A tyrosine on a short helix, flanked by a valine and a methionine, marks the binding site on this serine hydrolase from the Terrabacteria group. A second helix and a lysine-bearing loop lie nearby. The structures and all effects on binding described here are computed predictions, not measurements.

Target sequence: MSNAGLWRRLESRLSHMIDGFAGVAGASVKDLSSGDGVSVRGDEQFPTASTIKIHVLTQLLSRAERGELDLGKRIRLTPEMFGAGSGVIHYMENEPELSLLDIATLMIIVSDNTATNMCIDLAGIEGTNELLNKMGLKATKLRRKMMDSDAIQRGDENVSTPNDLVEMLTLLHSGKPSSKVADQVLHIIGKPKSAPINRGVPSGLVVANKPGGMERVRCDAGIVFLDKNPYALSIMTNFGLEDGVKQEAFIVEVVKEIHQTMVAIDSTNEFGLGVPKYTSR

Starting minibinder, 69 residues: GRFRPGFSESLYEAGLILLKNYLPEENPEELMEEFFEENPELGDDEYSEEEQFKALVKFVQDKYDEKRR

Co-folded model of the target and the binder:
Amino acid sequence: MSNAGLWRRLESRLSHMIDGFAGVAGASVKDLSSGDGVSVRGDEQFPTASTIKIHVLTQLLSRAERGELDLGKRIRLTPEMFGAGSGVIHYMENEPELSLLDIATLMIIVSDNTATNMCIDLAGIEGTNELLNKMGLKATKLRRKMMDSDAIQRGDENVSTPNDLVEMLTLLHSGKPSSKVADQVLHIIGKPKSAPINRGVPSGLVVANKPGGMERVRCDAGIVFLDKNPYALSIMTNFGLEDGVKQEAFIVEVVKEIHQTMVAIDSTNEFGLGVPKYTSR
Amino acid sequence: GRFRPGFSESLYEAGLILLKNYLPEENPEELMEEFFEENPELGDDEYSEEEQFKALVKFVQDKYDEKRR
Repeated sequence: MSNAGLWRRLESRLSHMIDGFAGVAGASVKDLSSGDGVSVRGDEQFPTASTIKIHVLTQLLSRAERGELDLGKRIRLTPEMFGAGSGVIHYMENEPELSLLDIATLMIIVSDNTATNMCIDLAGIEGTNELLNKMGLKATKLRRKMMDSDAIQRGDENVSTPNDLVEMLTLLHSGKPSSKVADQVLHIIGKPKSAPINRGVPSGLVVANKPGGMERVRCDAGIVFLDKNPYALSIMTNFGLEDGVKQEAFIVEVVKEIHQTMVAIDSTNEFGLGVPKYTSR
Repeated sequence: GRFRPGFSESLYEAGLILLKNYLPEENPEELMEEFFEENPELGDDEYSEEEQFKALVKFVQDKYDEKRR
């Protein structure tokens, strides 16, 4: 019917946009109320960059729920712990102390690599992958810490697919691995940020997402909370032939296209009839 | 709002976290207002997010050092 037509139209438009991208791109979208969706190169493997931090956070909070970690524990940060790249902690001097919960929050909101590598140590690479496997996320693997040049040279990369990122978000929305952990993860990734998904939807919508970036790689994955039809989406790129600003602009345009379709689905019945809210033009 | 147009929303949240942990007896929103008063130009297009990061961290460290005196 008309809803199936909107999904088919979206798939065609996403295929066109992805074919035109200067590099390799994939996308996945799922309406979290109906389970309907589309993907383009949805099962193709991509590096996650920082989107893997959603999975690290989930394992960390799962360990805390089991009493294995104390989120209130304050950790003294020394220069020996500092990671290069994104974040604020590596600019701090004089061995500051932060709670584990605040370290995990900085891992997400400013993609802090010092925080991330501490969270990976505490979550465990093997333990994180065991959780992901138990959750049925077969295409997502945590293989290295942030800025680990030796692992990068070996090709030990953090990977997923557009579909597996959407599946992670779907599981979180449905209360997995537990309702408490899922709510905490969604709360933290729902904090304000200016990532491509946030820029591709109207201000004022609740968005729970984590962007990622590396040389030639840009991605974003999250949930946009519409009234009736909240939706999960992921856009992953690799082999970017242009700069990161242009790669992110591509993601923003894909998000706009997805959002327009999801608003149409949210506002119409099964026969394409909607009651539009008119304002004078 | 409690933040400046042009200043990173995620850095504002990070600032609240840092101030709460470093200066737990202070009101972090009031300190962020102080930060913006001392750095009115940071929302301008000429300033990168990295420059915003560095300015915020310097402010937090200066406040922490003042308290320890």

In the starting complex, the binder's third helix places F53, K54 and V57 against that tyrosine, target Y91. Its first helix rests I17 on target D102, T105 and L106, while E9, in the preceding loop, meets target P192. Each variant is compared with the parent sequence, the best design so far.

The first variant, L11V+K54R, is predicted to be tolerated, with no real gain. Binder L11, in the first helix, only grazes target V88 and V110, and the shorter valine makes no lasting contact. Arginine at 54 lies against target Y91 as lysine does, so little is altered. The parent sequence stays.

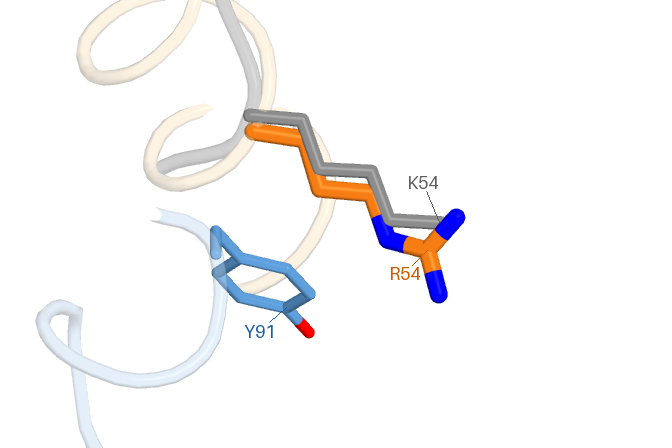
K54R beside target Y91, with the old side chain in gray, the new one in orange and the target in blue. These views use one predicted model apiece and draw its polar contacts as dashes; the text follows the consensus of the predictions, so the two can differ.

For E13W+V60L, the predicted effect is negative. Tryptophan in the first helix meets target P192, as the glutamate does, and leucine in the third helix just brushes target M92. Binder F53 meanwhile loses target V110. The extra bulk may disturb the fit, but neither change can be blamed alone.

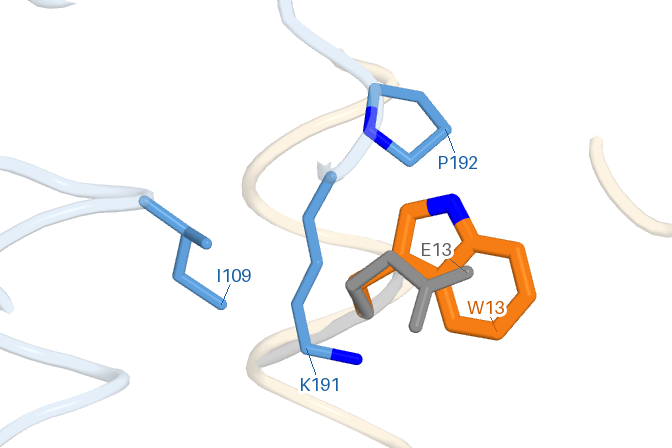
E13W with target I109, K191 and P192.

A14L is predicted to be severely damaging. The alanine, in the first helix, lightly touches target L106, I109 and V110, and with leucine there is no reliably modelled binding position. Although these neighbors are hydrophobic, there is probably room only for a small side chain.

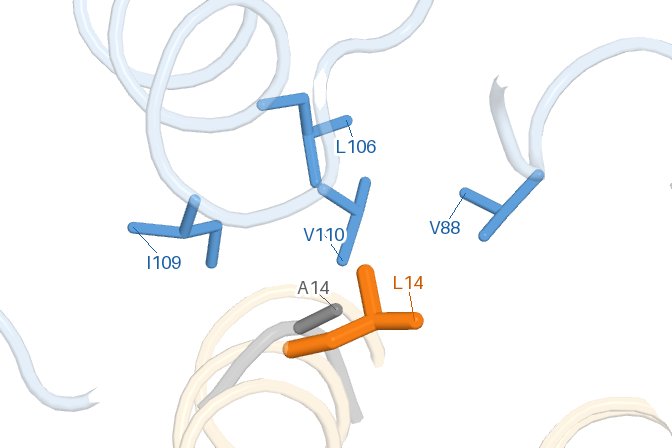
A14L with target V88, L106, I109 and V110.

With E9D, the binder is predicted to bind more tightly. Aspartate keeps the contact with target P192, adds one with K193, and allows a hydrogen bond involving backbone at S194. Since the charge is unchanged, the shorter side chain plausibly lets the two loops settle closer. Binder L18 also gains target V88, and binder Y64 gains target N94. This variant becomes the parent sequence.

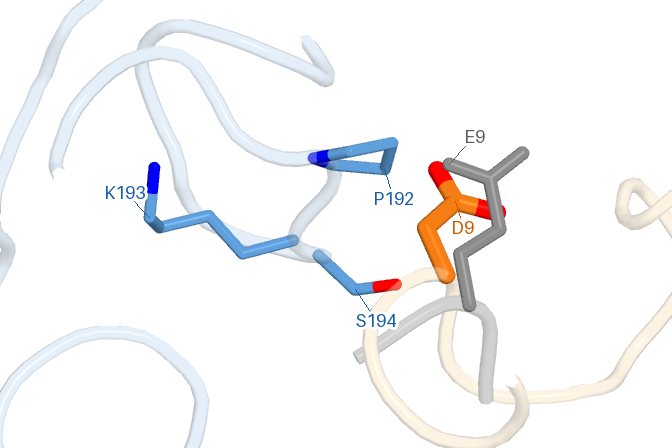
E9D with target P192, K193 and S194.

D9E+Q61D has an essentially neutral predicted effect. Restoring glutamate removes the bond to target S194. In the third helix, however, D61 packs against target M92 and E93 and hydrogen bonds to N94 and the E93 backbone, where glutamine makes only glancing contact. It also brings its negative charge near that of E93. Gains and losses may cancel, and the changes are not kept.

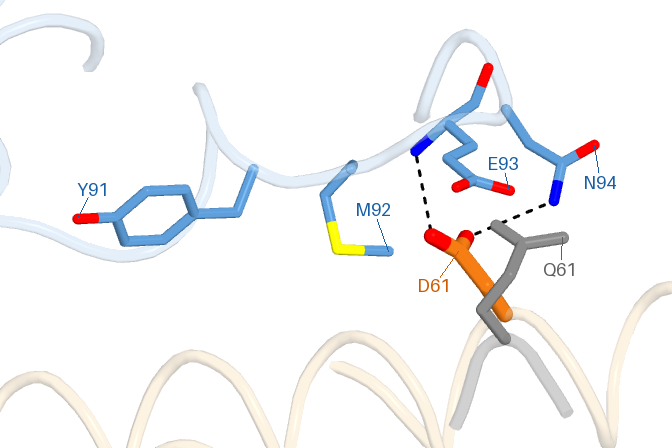
Q61D with target Y91, M92, E93 and N94.

The Y22W variant is predicted to bind more weakly. Binder Y22, in the first helix, lies against target M92, N94 and P96. Tryptophan retains M92 and P96 but loses N94, as does binder Y64, which suggests that the larger ring fits this loop less well.

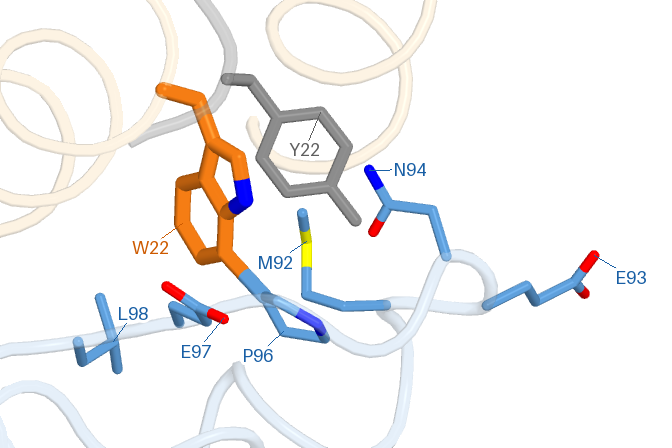
Y22W beside target M92, E93, N94, P96, E97 and L98.

I17L is predicted to be tolerated, leaving the parent sequence in place. Leucine covers the same target residues as isoleucine: D102, T105 and L106. Some neighboring contacts shift, but either branching pattern seems to suit this patch.

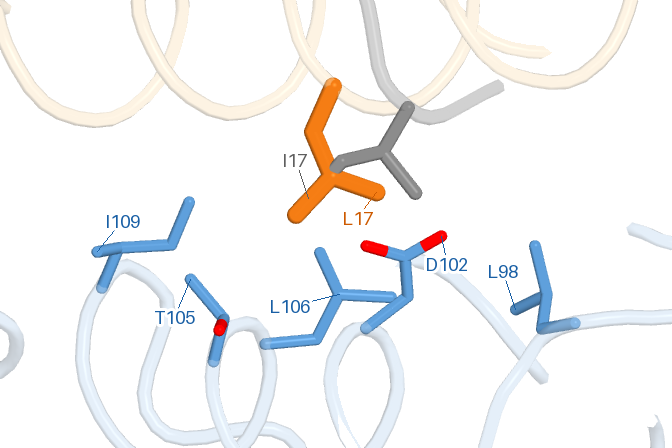
I17L with target L98, D102, T105, L106 and I109.

S8F+K54E makes little predicted difference and is set aside. In the binder's loop, serine only skims target S194, and phenylalanine finds no stable partner. Glutamate at 54 still lies against target Y91, hinting that the side chain's carbon stem matters more than its charge. Binder D9 loses its bond to S194, while binder E50 gains one to the target G87 backbone.

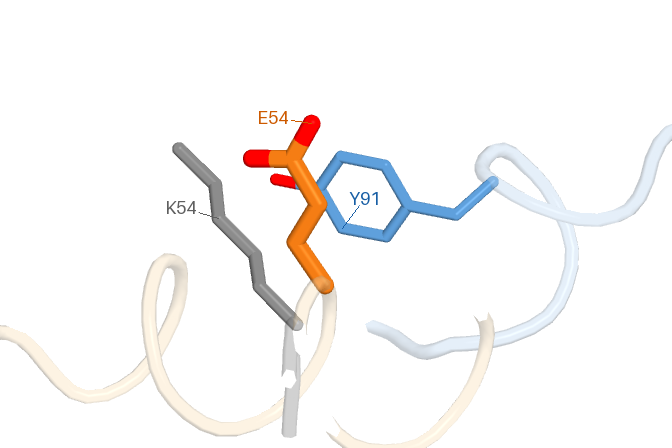
K54E beside target Y91.

The predicted effect of S10Y is strongly negative. This serine in the first helix hydrogen bonds to the backbone of target I109. Tyrosine touches I109, V110 and K193 but gives up that bond, and binder D9 loses its hold on K193 and S194. The ring probably wedges apart surfaces that serine allows to meet.

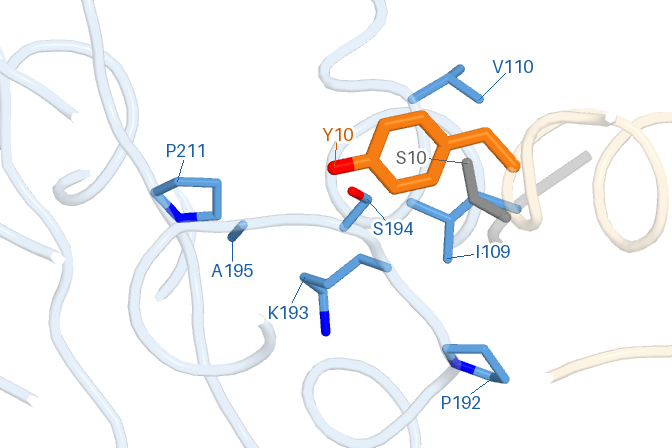
S10Y amid target I109, V110, P192, K193, S194, A195 and P211.

Combining D9E+N21D is predicted to be damaging. Binder N21, in the first helix, hydrogen bonds to target R74 and rests on L98. Aspartate keeps L98 and turns the hydrogen bond into a salt bridge, but E9 loses target K193 and S194. Reversing the earlier favorable change may account for the decline, so N21D cannot be judged separately.

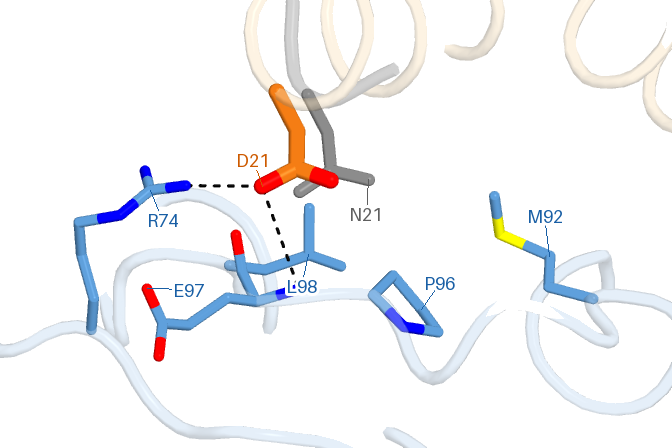
N21D with target R74, M92, P96, E97 and L98.

N21H+K54I is predicted to bind far more weakly. Histidine preserves the contacts with target R74 and L98 and adds a hydrogen bond to the E97 backbone, while isoleucine still meets Y91. Binder D9 loses its bond to S194, and binder E13 loses target I109 and K191. Those losses also accompany the tolerated S8F+K54E, so the contacts do not explain this drop.

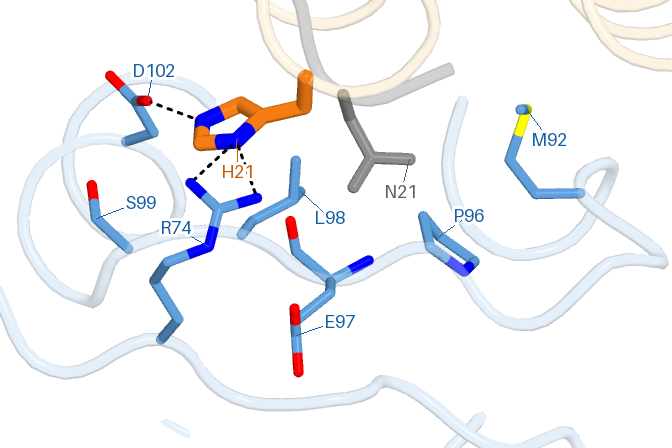
N21H with target R74, M92, P96, E97, L98, S99 and D102.

For S8P, the predicted effect is negligible, and the parent sequence stands. Proline gives up serine's faint contact with target S194, but binder D9 still hydrogen bonds to that residue in a different way. Position 8 appears to contribute little directly.

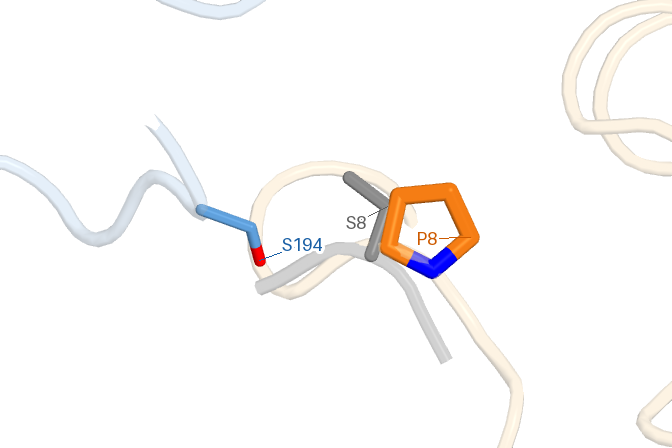
S8P near target S194.

The pair N21Y+E51D is predicted to be advantageous. Where asparagine meets only target R74 and L98, tyrosine spreads across R74, E97, L98 and D102 and hydrogen bonds to S99 and D102. Binder K20 also gains a salt bridge to D102. Position 51, in the third helix, has no persistent target contact before or after. Tyrosine, with its broad ring and polar tip, is therefore the likelier cause, though it is not tested alone. Both changes enter the parent sequence.

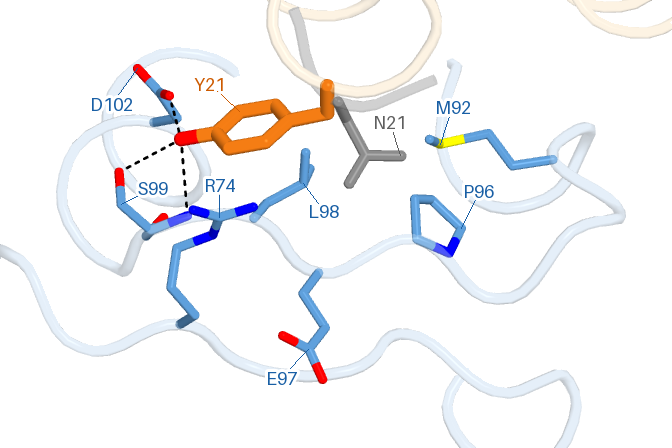
N21Y with target R74, M92, P96, E97, L98, S99 and D102.

With N27D, the binder is predicted to bind more weakly. Neither side chain at this loop position holds a contact with the target, yet binder Q61 loses its packing on target M92 and its bond to the E93 backbone. The effect is presumably indirect, and its route is unclear.

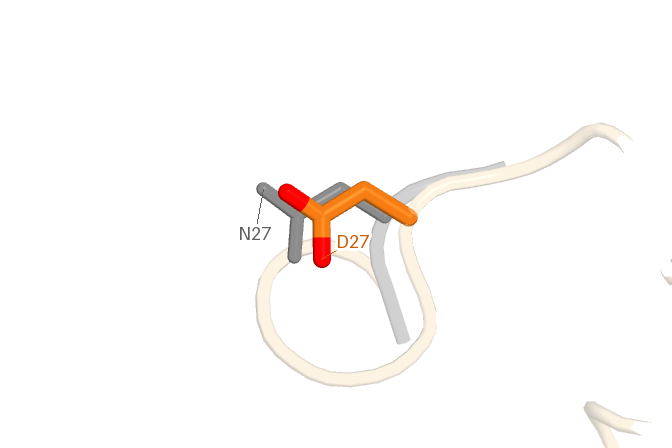
N27D, with no target residue close enough to be drawn.

The best design overall carries E9D+N21Y+E51D and is predicted to bind much more tightly than the start, with a confidently modelled interface.

Final sequence: GRFRPGFSDSLYEAGLILLKYYLPEENPEELMEEFFEENPELGDDEYSEEDQFKALVKFVQDKYDEKRR

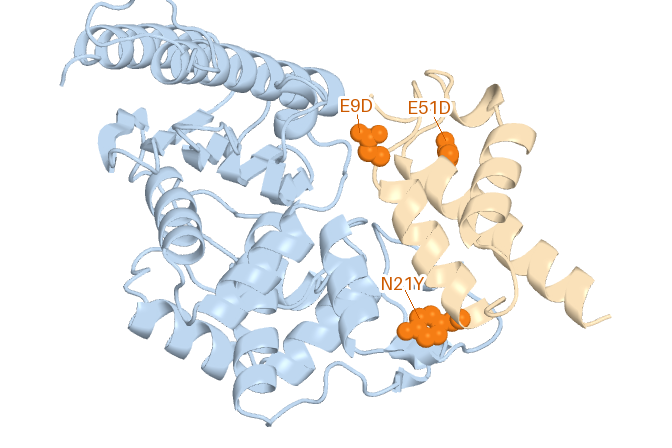
The final complex, with the target in pale blue, the binder in pale orange and the side chains that differ from the start as orange spheres.

For this target, the predictions favor a close fit along both contacting helices of the binder. On the first, they favor serine at 10 and alanine at 14 near target I109, isoleucine or leucine at 17 over target T105 and L106, and tyrosine at 22 against target M92 and P96. Tyrosine at 21 is probably preferred for the partly polar patch between target R74 and D102, with K20 supplying a salt bridge. In the preceding loop, aspartate at 9 suits target P192 to S194 better than glutamate does. On the third helix, hydrophobic F53 and V57 cover the surface around target V88, although neither is varied here, and position 54 appears to accept long side chains of either charge against target Y91.

The predictions argue most strongly against bulk at 10 and 14. They also disfavor tryptophan at 22, aspartate at 27, and the pairs E13W+V60L, D9E+N21D and N21H+K54I, whose individual effects remain unresolved.